# Designing a minibinder against a DUF5615 domain

The site on this DUF5615 domain-containing protein from Gemmatimonadales mixes greasy side chains with acidic and basic ones. A binder has to cover the hydrophobic patches without stranding the charges around them. All structures and outcomes here are model predictions, not experimental results.

Target sequence: MRLLADENIPLATVRALRSAGHDVYSAAEANPGAADAVHIERAIREDRLLITFDRDFGELAVRGKERPEAGVLLLRFIPKAAAEVTDLLLALLARSDVKWQGHISIIDGVHVRQRPI

Starting binder, the first lead: GISRLRRSLAEIARAERSGRFRLRDAIRKLAAFLAEVERLRATASPEDLPILDALAAESDRVESGFMRQSIARGDFGPLDSFFDEEDRRRRAQ

A model of the two together, with the target as the first chain:
Amino acid sequence: MRLLADENIPLATVRALRSAGHDVYSAAEANPGAADAVHIERAIREDRLLITFDRDFGELAVRGKERPEAGVLLLRFIPKAAAEVTDLLLALLARSDVKWQGHISIIDGVHVRQRPI
Amino acid sequence: GISRLRRSLAEIARAERSGRFRLRDAIRKLAAFLAEVERLRATASPEDLPILDALAAESDRVESGFMRQSIARGDFGPLDSFFDEEDRRRRAQ
């Protein structure tokens, strides 16, 4: 999938997602220090699923006039280690029973809560 | 070189131990560190490759430490509150 990882997504996770065949843009690697709106604009322009732990960033993404149609994944769980973030995202993105496009999805471990963007 | 990488990682690790950090700043610094590791890897001697690998592995442990501290101090917030707050705001409009 085409993904945009927010600056709070571990770099180990970004590498693992790429190894699994995803096209990942990492905000921490590519455009560090840019305003949140710049990353959201890129997700919109490049049709990337936006992945973040940051609630304020997720709110900004869904309240604008232009919204990331590929979707927003808001991670709202308490990981024990960076590897848990990696394992969860790999499992989530492999699911065929969940549609990410057009939704804001709140992830609390195995449970997914969604609303249309 | 490698000596500079060791000092850079040690400096980042001190921020983790101090607890005085923003997670995004920490990850940004680790991203810059790993970019430098990869640049040096391109021209590294066979003796230096394991050293660069060990430094990259150590940076992963440092990142895990930042994550653990960020979690413990509540940076990730409560589950499920996002939709409830959004619904409240929409009703108040």
């Amino acid at each position: 999938m085409r993904l945009l990882a927010d600056e709070n997504i571990p770099l180990a996770t970004v590498r693992a997602l790429r190894s699994a065949g995803h096209d990942v843009y990492s905000a921490a690697e590519a455009n560090p220090g840019a305003a949140d709106a710049v990353h959201i604009e890129r997700a919109i322009r490049e049709d990337r699923l936006l992945i973040t732990f940051d609630r304020d960033f997720g709110e900004l993404a869904v309240r604008g006039k232009e919204r990331p149609e590929a979707g927003v994944l808001l991670l709202r769980f308490i990981p024990k280690a960076a590897a848990e973030v990696t394992d969860l995202l790999l499992a989530l993105l492999a699911r065929s029973d969940v549609k990410w496009q057009g939704h804001i999805s709140i992830i609390d471990g195995v449970h997914v809560r969604q609303r249309p963007i | 070189g490698i000596s500079r990488l060791r000092r850079s990682l040690a400096e980042i690790a001190r921020a983790e131990r101090s607890g005085r950090f923003r997670l995004r700043d920490a990850i940004r610094k680790l991203a810059a560190f790993l970019a430098e590791v990869e640049r040096l890897r391109a021209t590294a001697s066979p003796e230096d490759l394991p050293i660069l690998d060990a430094l990259a592995a150590e940076s992963d442990r440092v990142e895990s430490g930042f994550m653990r501290q960020s979690i413990a101090r509540g940076d990730f917030g409560p589950l499920d509150s996002f939709f409830d707050e959004e619904d409240r705001r929409r009703r108040a409009q």

## Helix 2 and the phenylalanines of helix 4

The first variant combines I27Y, R28K and F83I. Binder Ile27 packs on target Asn8 and Leu11, Arg28 on target Pro32, and Phe83 on a patch around target Ile104 and Ile106. Its predicted binding underperforms the current lead. No reliable pose emerges, and no single change can be blamed.

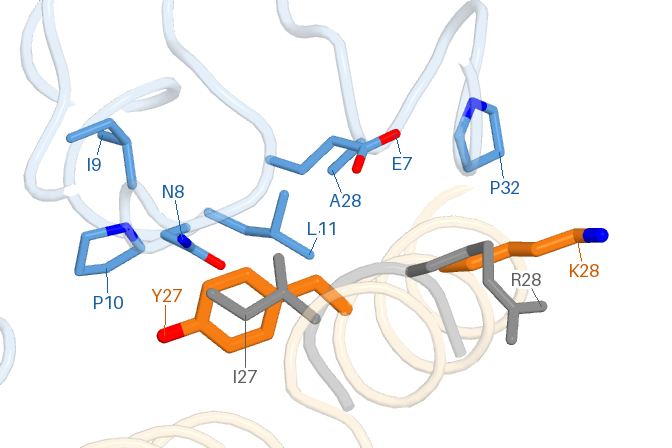
I27Y and R28K near target Asn8, Leu11 and Pro32, with old side chains gray, new ones orange and target residues blue. Dashes in these pictures mark polar contacts in a single prediction; the discussion ignores those that don't recur across predictions.

R24N and I71M alter Arg24, which forms salt bridges with target Glu7 and Asp36 and hydrogen-bonds to the backbone of target Asn8, and Ile71, which touches target Pro79. Judged against the current lead, the pair confers diminished predicted binding. Met71 reaches target Phe53 and Ile78, but Asn24 only packs on Glu7. Losing the charge pairs is the likely cost.

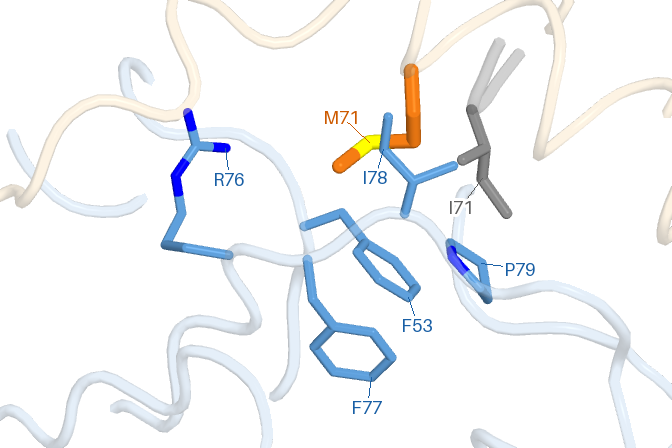
I71M beside target Phe53, Ile78 and Pro79.

A56M and F82E replace Ala56, which has no steady contact, and Phe82, which lies on target Glu59, Leu74, Ile104 and Ile106. This improves predicted affinity, and the variant becomes the current lead. Neither new residue holds a steady contact, while binder Phe83 now meets target Glu59. The contacts do not explain the gain.

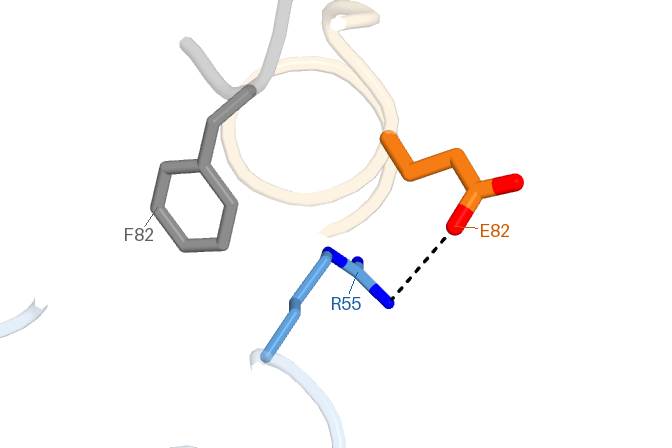
F82E near target Arg55.

## The Leu11 patch, the loop and helix 4

Next come L23T, A31W and D87Q. Leu23 grazes target Asn8, Ala31 packs on target Leu11, Ala28 and Glu29, and Asp87 has no steady partner. Modelled binding falls far below the current lead, with no dependable pose. Tryptophan may be too large for the alanine's space, though it is not tested alone.

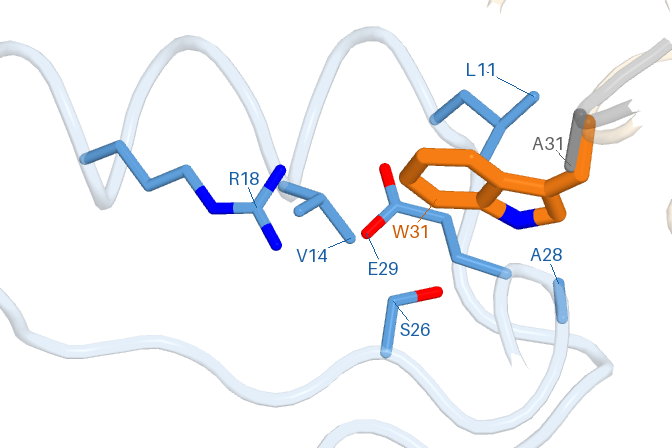
A31W near target Leu11, Ala28 and Glu29.

E63N comes with E82F. Glu63 packs on target Pro10 and Leu11 and hydrogen-bonds to the backbone of target Leu11 and Ala12, while Glu82 has no steady contact. Against the current lead, the pair confers greatly diminished predicted binding. No convincing pose forms. Asparagine may be too short at 63, and restoring Phe82 may also contribute.

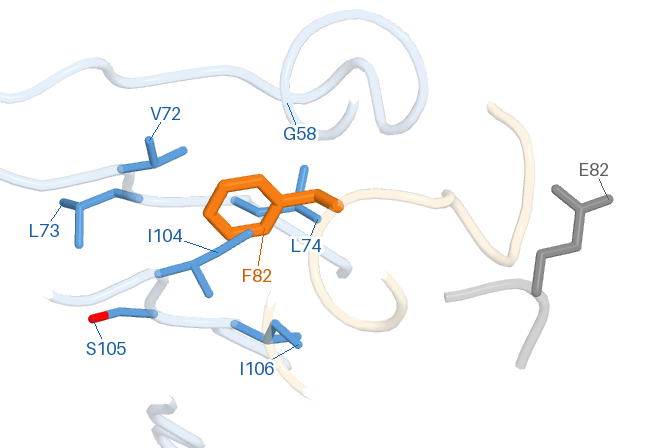
E82F near target Leu74, Ile104 and Ile106.

L79Y alters a loop leucine resting on target Arg76, Phe77 and Ile78. It weakens computed affinity. Tyr79 keeps only Arg76, and binder Arg24 loses its bond to target Asn8. The flat ring probably fits this surface less well than leucine.

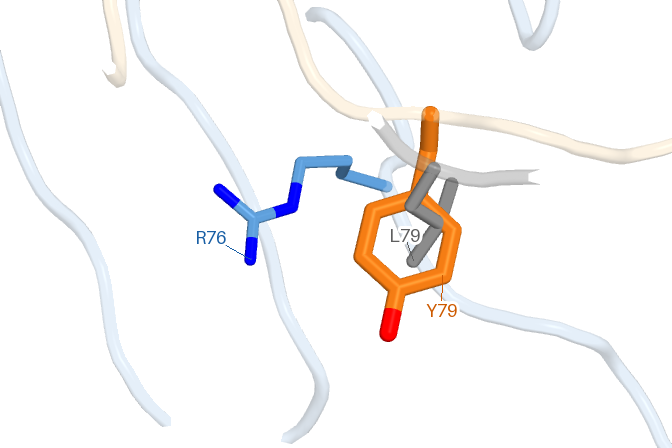
L79Y beside target Arg76.

I27E, E63D and F83D affect Ile27 on target Asn8 and Leu11, Glu63 on the target's Pro10–Ala12 stretch, and Phe83 on target Glu59, Ile104, Ile106 and Arg115. The variant's predicted binding badly underperforms the current lead. The pose shifts: Glu27 moves to target Ala28, Asp63 retains Pro10 and the Leu11 backbone bond, and Asp83 has no steady contact. Placing acids against hydrophobic patches is plausibly costly.

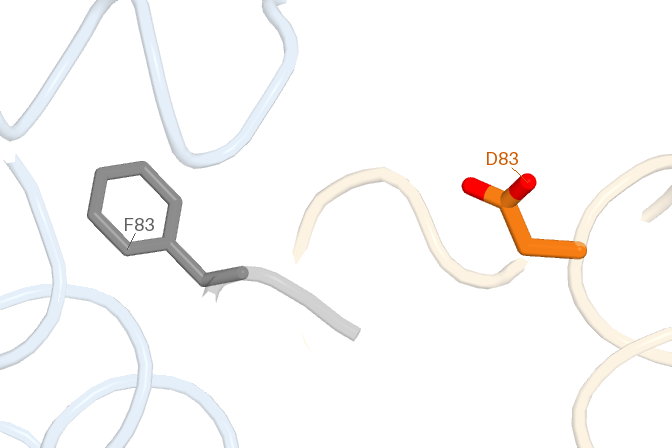
F83D, with no target residue close enough to draw.

E82L and D84S replace the unengaged Glu82 and Asp84, which forms a salt bridge with target Arg113. Modelled binding is diminished relative to the current lead. In a shifted pose, Leu82 packs on target Arg55 and Glu59, while Ser84 merely brushes Arg113. The added packing may not repay the lost charge pair.

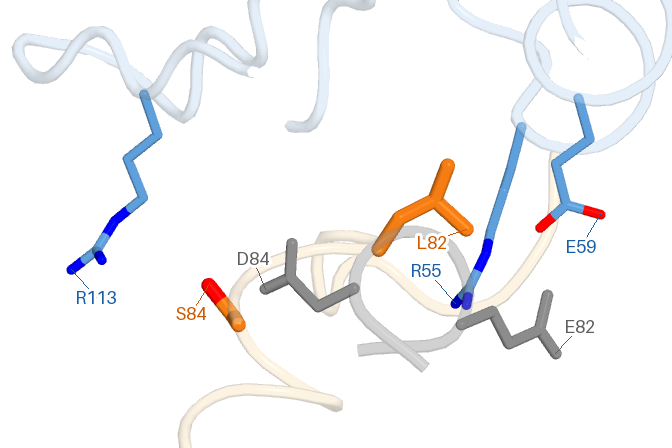
E82L and D84S near target Arg55, Glu59 and Arg113.

## Helix 3 and the loop that follows it

L23F, E63Q and A92M change Leu23, at the edge of target Asn8, Glu63, on the target's Pro10–Ala12 stretch, and Ala92, which has no steady contact. Predicted affinity improves, making this the current lead. Phe23 packs on Asn8, Gln63 keeps its packing and the Leu11 backbone bond, and Met92 stays free. Binder Leu34, Met56 and Asp60 gain packing on target Leu11, Arg15 and Ala12 respectively, as Ile27 disengages. Better seating may explain the gain, but the credit cannot be divided.

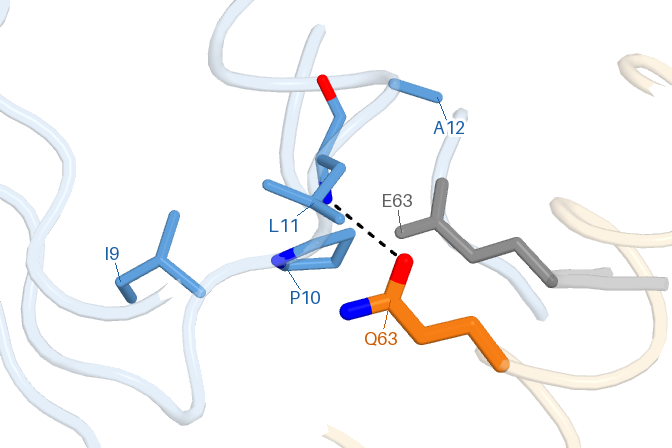
E63Q beside target Pro10, Leu11 and Ala12.

D60R, A72L and F76A follow. Asp60 packs on target Ala12 and pairs with target Arg15, and Ala72 skims target Ile78. Phe76 packs on target Asn8, Phe53 and Asp54, with backbone hydrogen bonds to target Arg55 and Arg76. Computed binding trails the current lead by a wide margin, without a reliable pose. Repulsion from Arg15 and removal of the ring are both plausible causes.

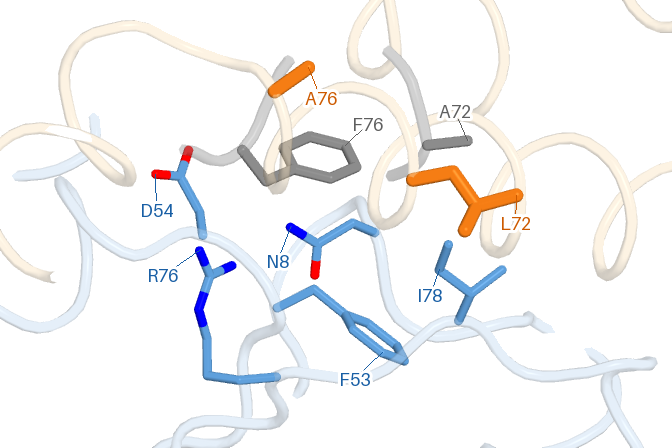
F76A and A72L near target Asn8, Phe53, Asp54 and Ile78.

In A31Q, I71V and F83Y, Ala31 lightly touches target Leu11 and Ala28, Ile71 lies on target Phe53, Ile78 and Pro79, and Phe83 on target Arg55, Glu59, Leu74 and Ile106. Together the changes confer much poorer predicted binding than the current lead. Gln31 meets target Ala28 and Glu29, Val71 keeps its partners, and Tyr83 retains only Ile106. The added polar groups may fit poorly.

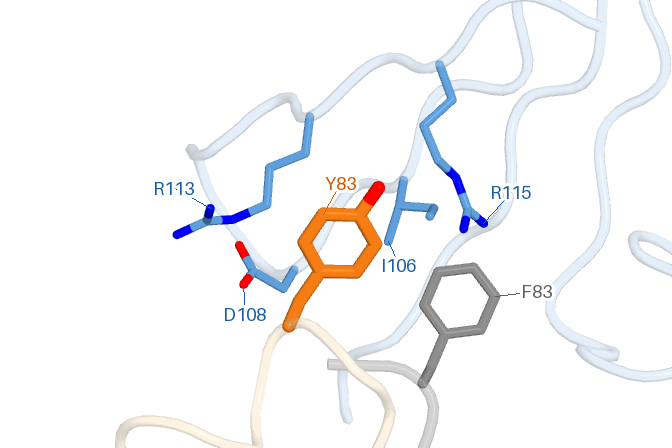
F83Y near target Ile106, Asp108 and Arg115.

Q63D and F76A alter Gln63, on target Pro10 and Leu11, and Phe76, on target Asn8, Phe53 and Asp54. They sharply weaken modelled affinity. The pose shifts, Asp63 stops packing on Leu11, and Ala76 has no steady contact. Binder residues 77–79 also lose contacts with target Arg76, suggesting that the ring helps anchor the loop.

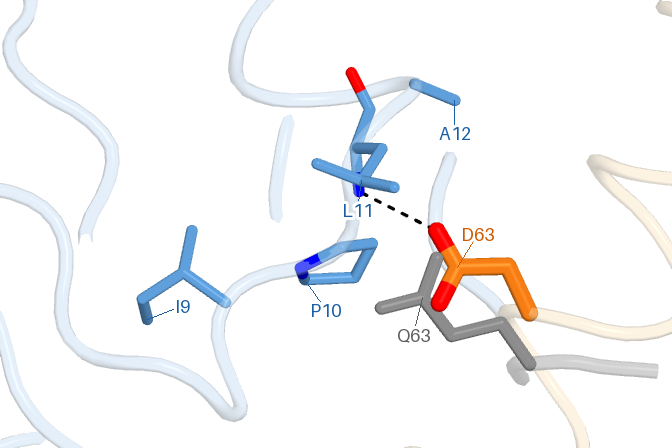
Q63D beside target Pro10, Leu11 and Ala12.

D60T alone replaces the aspartate that touches target Ala12 and pairs with target Arg15. Its predicted binding falls far short of the current lead. Thr60 still packs on Ala12, but the salt bridge is gone and binder Gln63 stops packing on target Leu11. This is the clearest evidence that the charge pair matters.

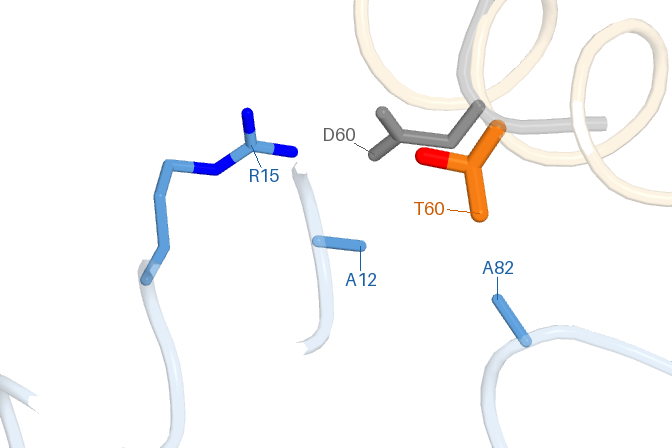
D60T near target Ala12 and Arg15.

I71Y, G77A and E82F change Ile71 on target Phe53, Ile78 and Pro79, Gly77 with its backbone hydrogen bond to target Arg76, and Glu82, which grazes target Arg55. Compared with the current lead, expected binding is greatly diminished. No trustworthy pose results. Crowding at 71 or lost glycine flexibility could be responsible, as could Phe82.

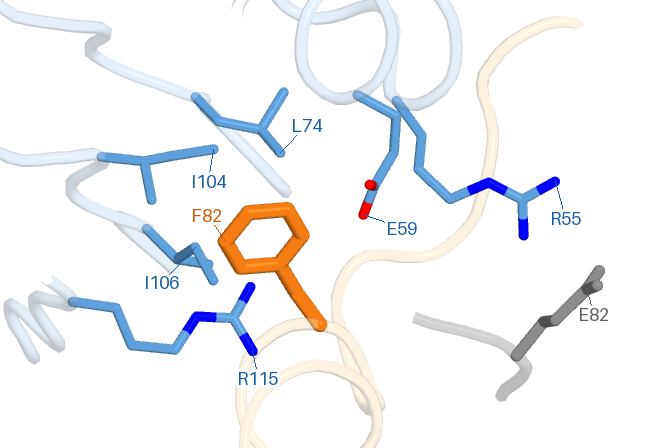
E82F near target Arg55, Glu59, Leu74 and Ile106.

## The helix faces and the periphery

A31V enlarges an alanine in slight contact with target Leu11 and Ala28. It improves predicted affinity and becomes the current lead. Val31 packs on Ala28, although binder Phe83 loses target Arg55. A small branched side chain probably fills the gap without the bulk of tryptophan or the polarity of glutamine.

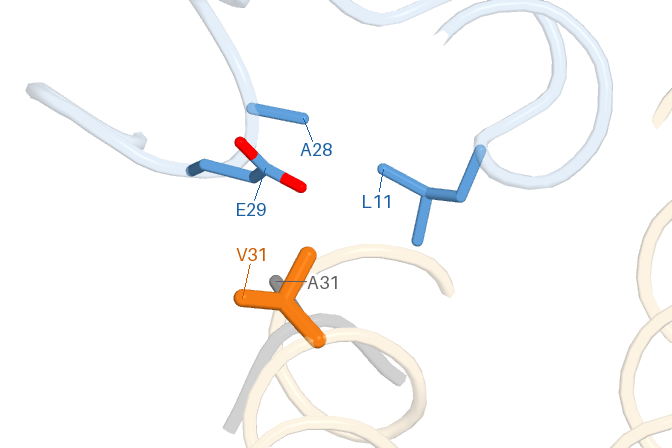
A31V beside target Leu11, Ala28 and Glu29.

R4E reverses a helix 1 charge that has no steady target contact. Modelled binding parallels the current lead, which is retained. Glu4 also has no partner, as expected away from the interface.

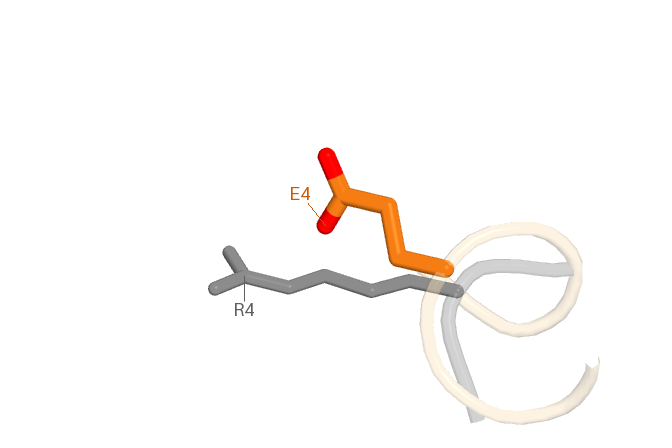
R4E, with no target residue close enough to draw.

M67A and E86I replace Met67, which spans target Pro10, Phe53 and Pro79, and Glu86, which has no steady contact. Against the current lead, they confer far weaker predicted binding. The pose becomes uncertain. Alanine likely leaves a hollow in the interface, though E86I may contribute.

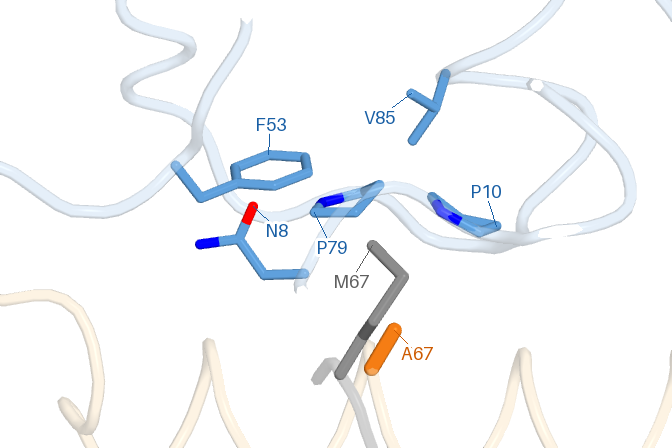
M67A near target Pro10, Phe53 and Pro79.

## What this target wants

The best design carries L23F, A31V, A56M, E63Q, F82E and A92M. It has a confidently modelled interface and is predicted to bind far better than the start.

Final sequence: GISRLRRSLAEIARAERSGRFRFRDAIRKLVAFLAEVERLRATASPEDLPILDALMAESDRVQSGFMRQSIARGDFGPLDSEFDEEDRRRRMQ

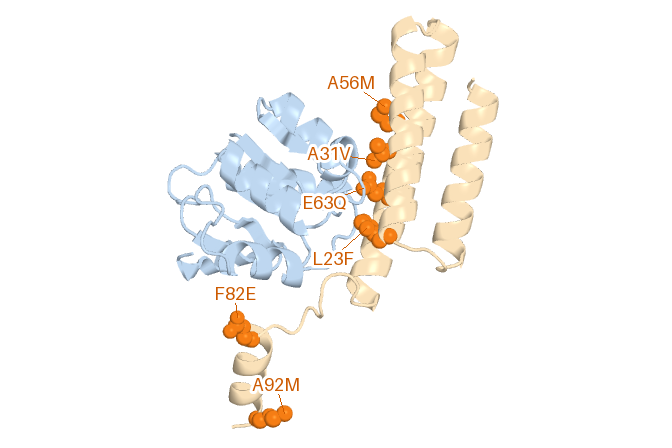
The final complex, with the target pale blue, the binder pale orange and side chains that differ from the start as orange spheres.

The predictions favor a hydrophobic center of binder Met67, Ile71 and Phe76 around target Phe53, with Leu79 on target Arg76 and Ile78, and Phe83 on target Ile106. Complementary charges flank it: binder Asp60 pairs with target Arg15, and binder Arg24 with target Glu7 and Asp36. Binder position 63 appears to need the reach of glutamine or glutamate to both pack on target Leu11 and bond to its backbone, while position 31 suits a compact valine against target Ala28.

Single changes argue against removing the acid at 60 or placing tyrosine at 79. Combined changes suggest, less firmly, avoiding short residues at 24, 63, 67 and 76, bulky or polar ones at 31, and substitutes for Phe83. Every variant returning a hydrophobic residue to 82 also loses in the predictions, although that change is never tested alone.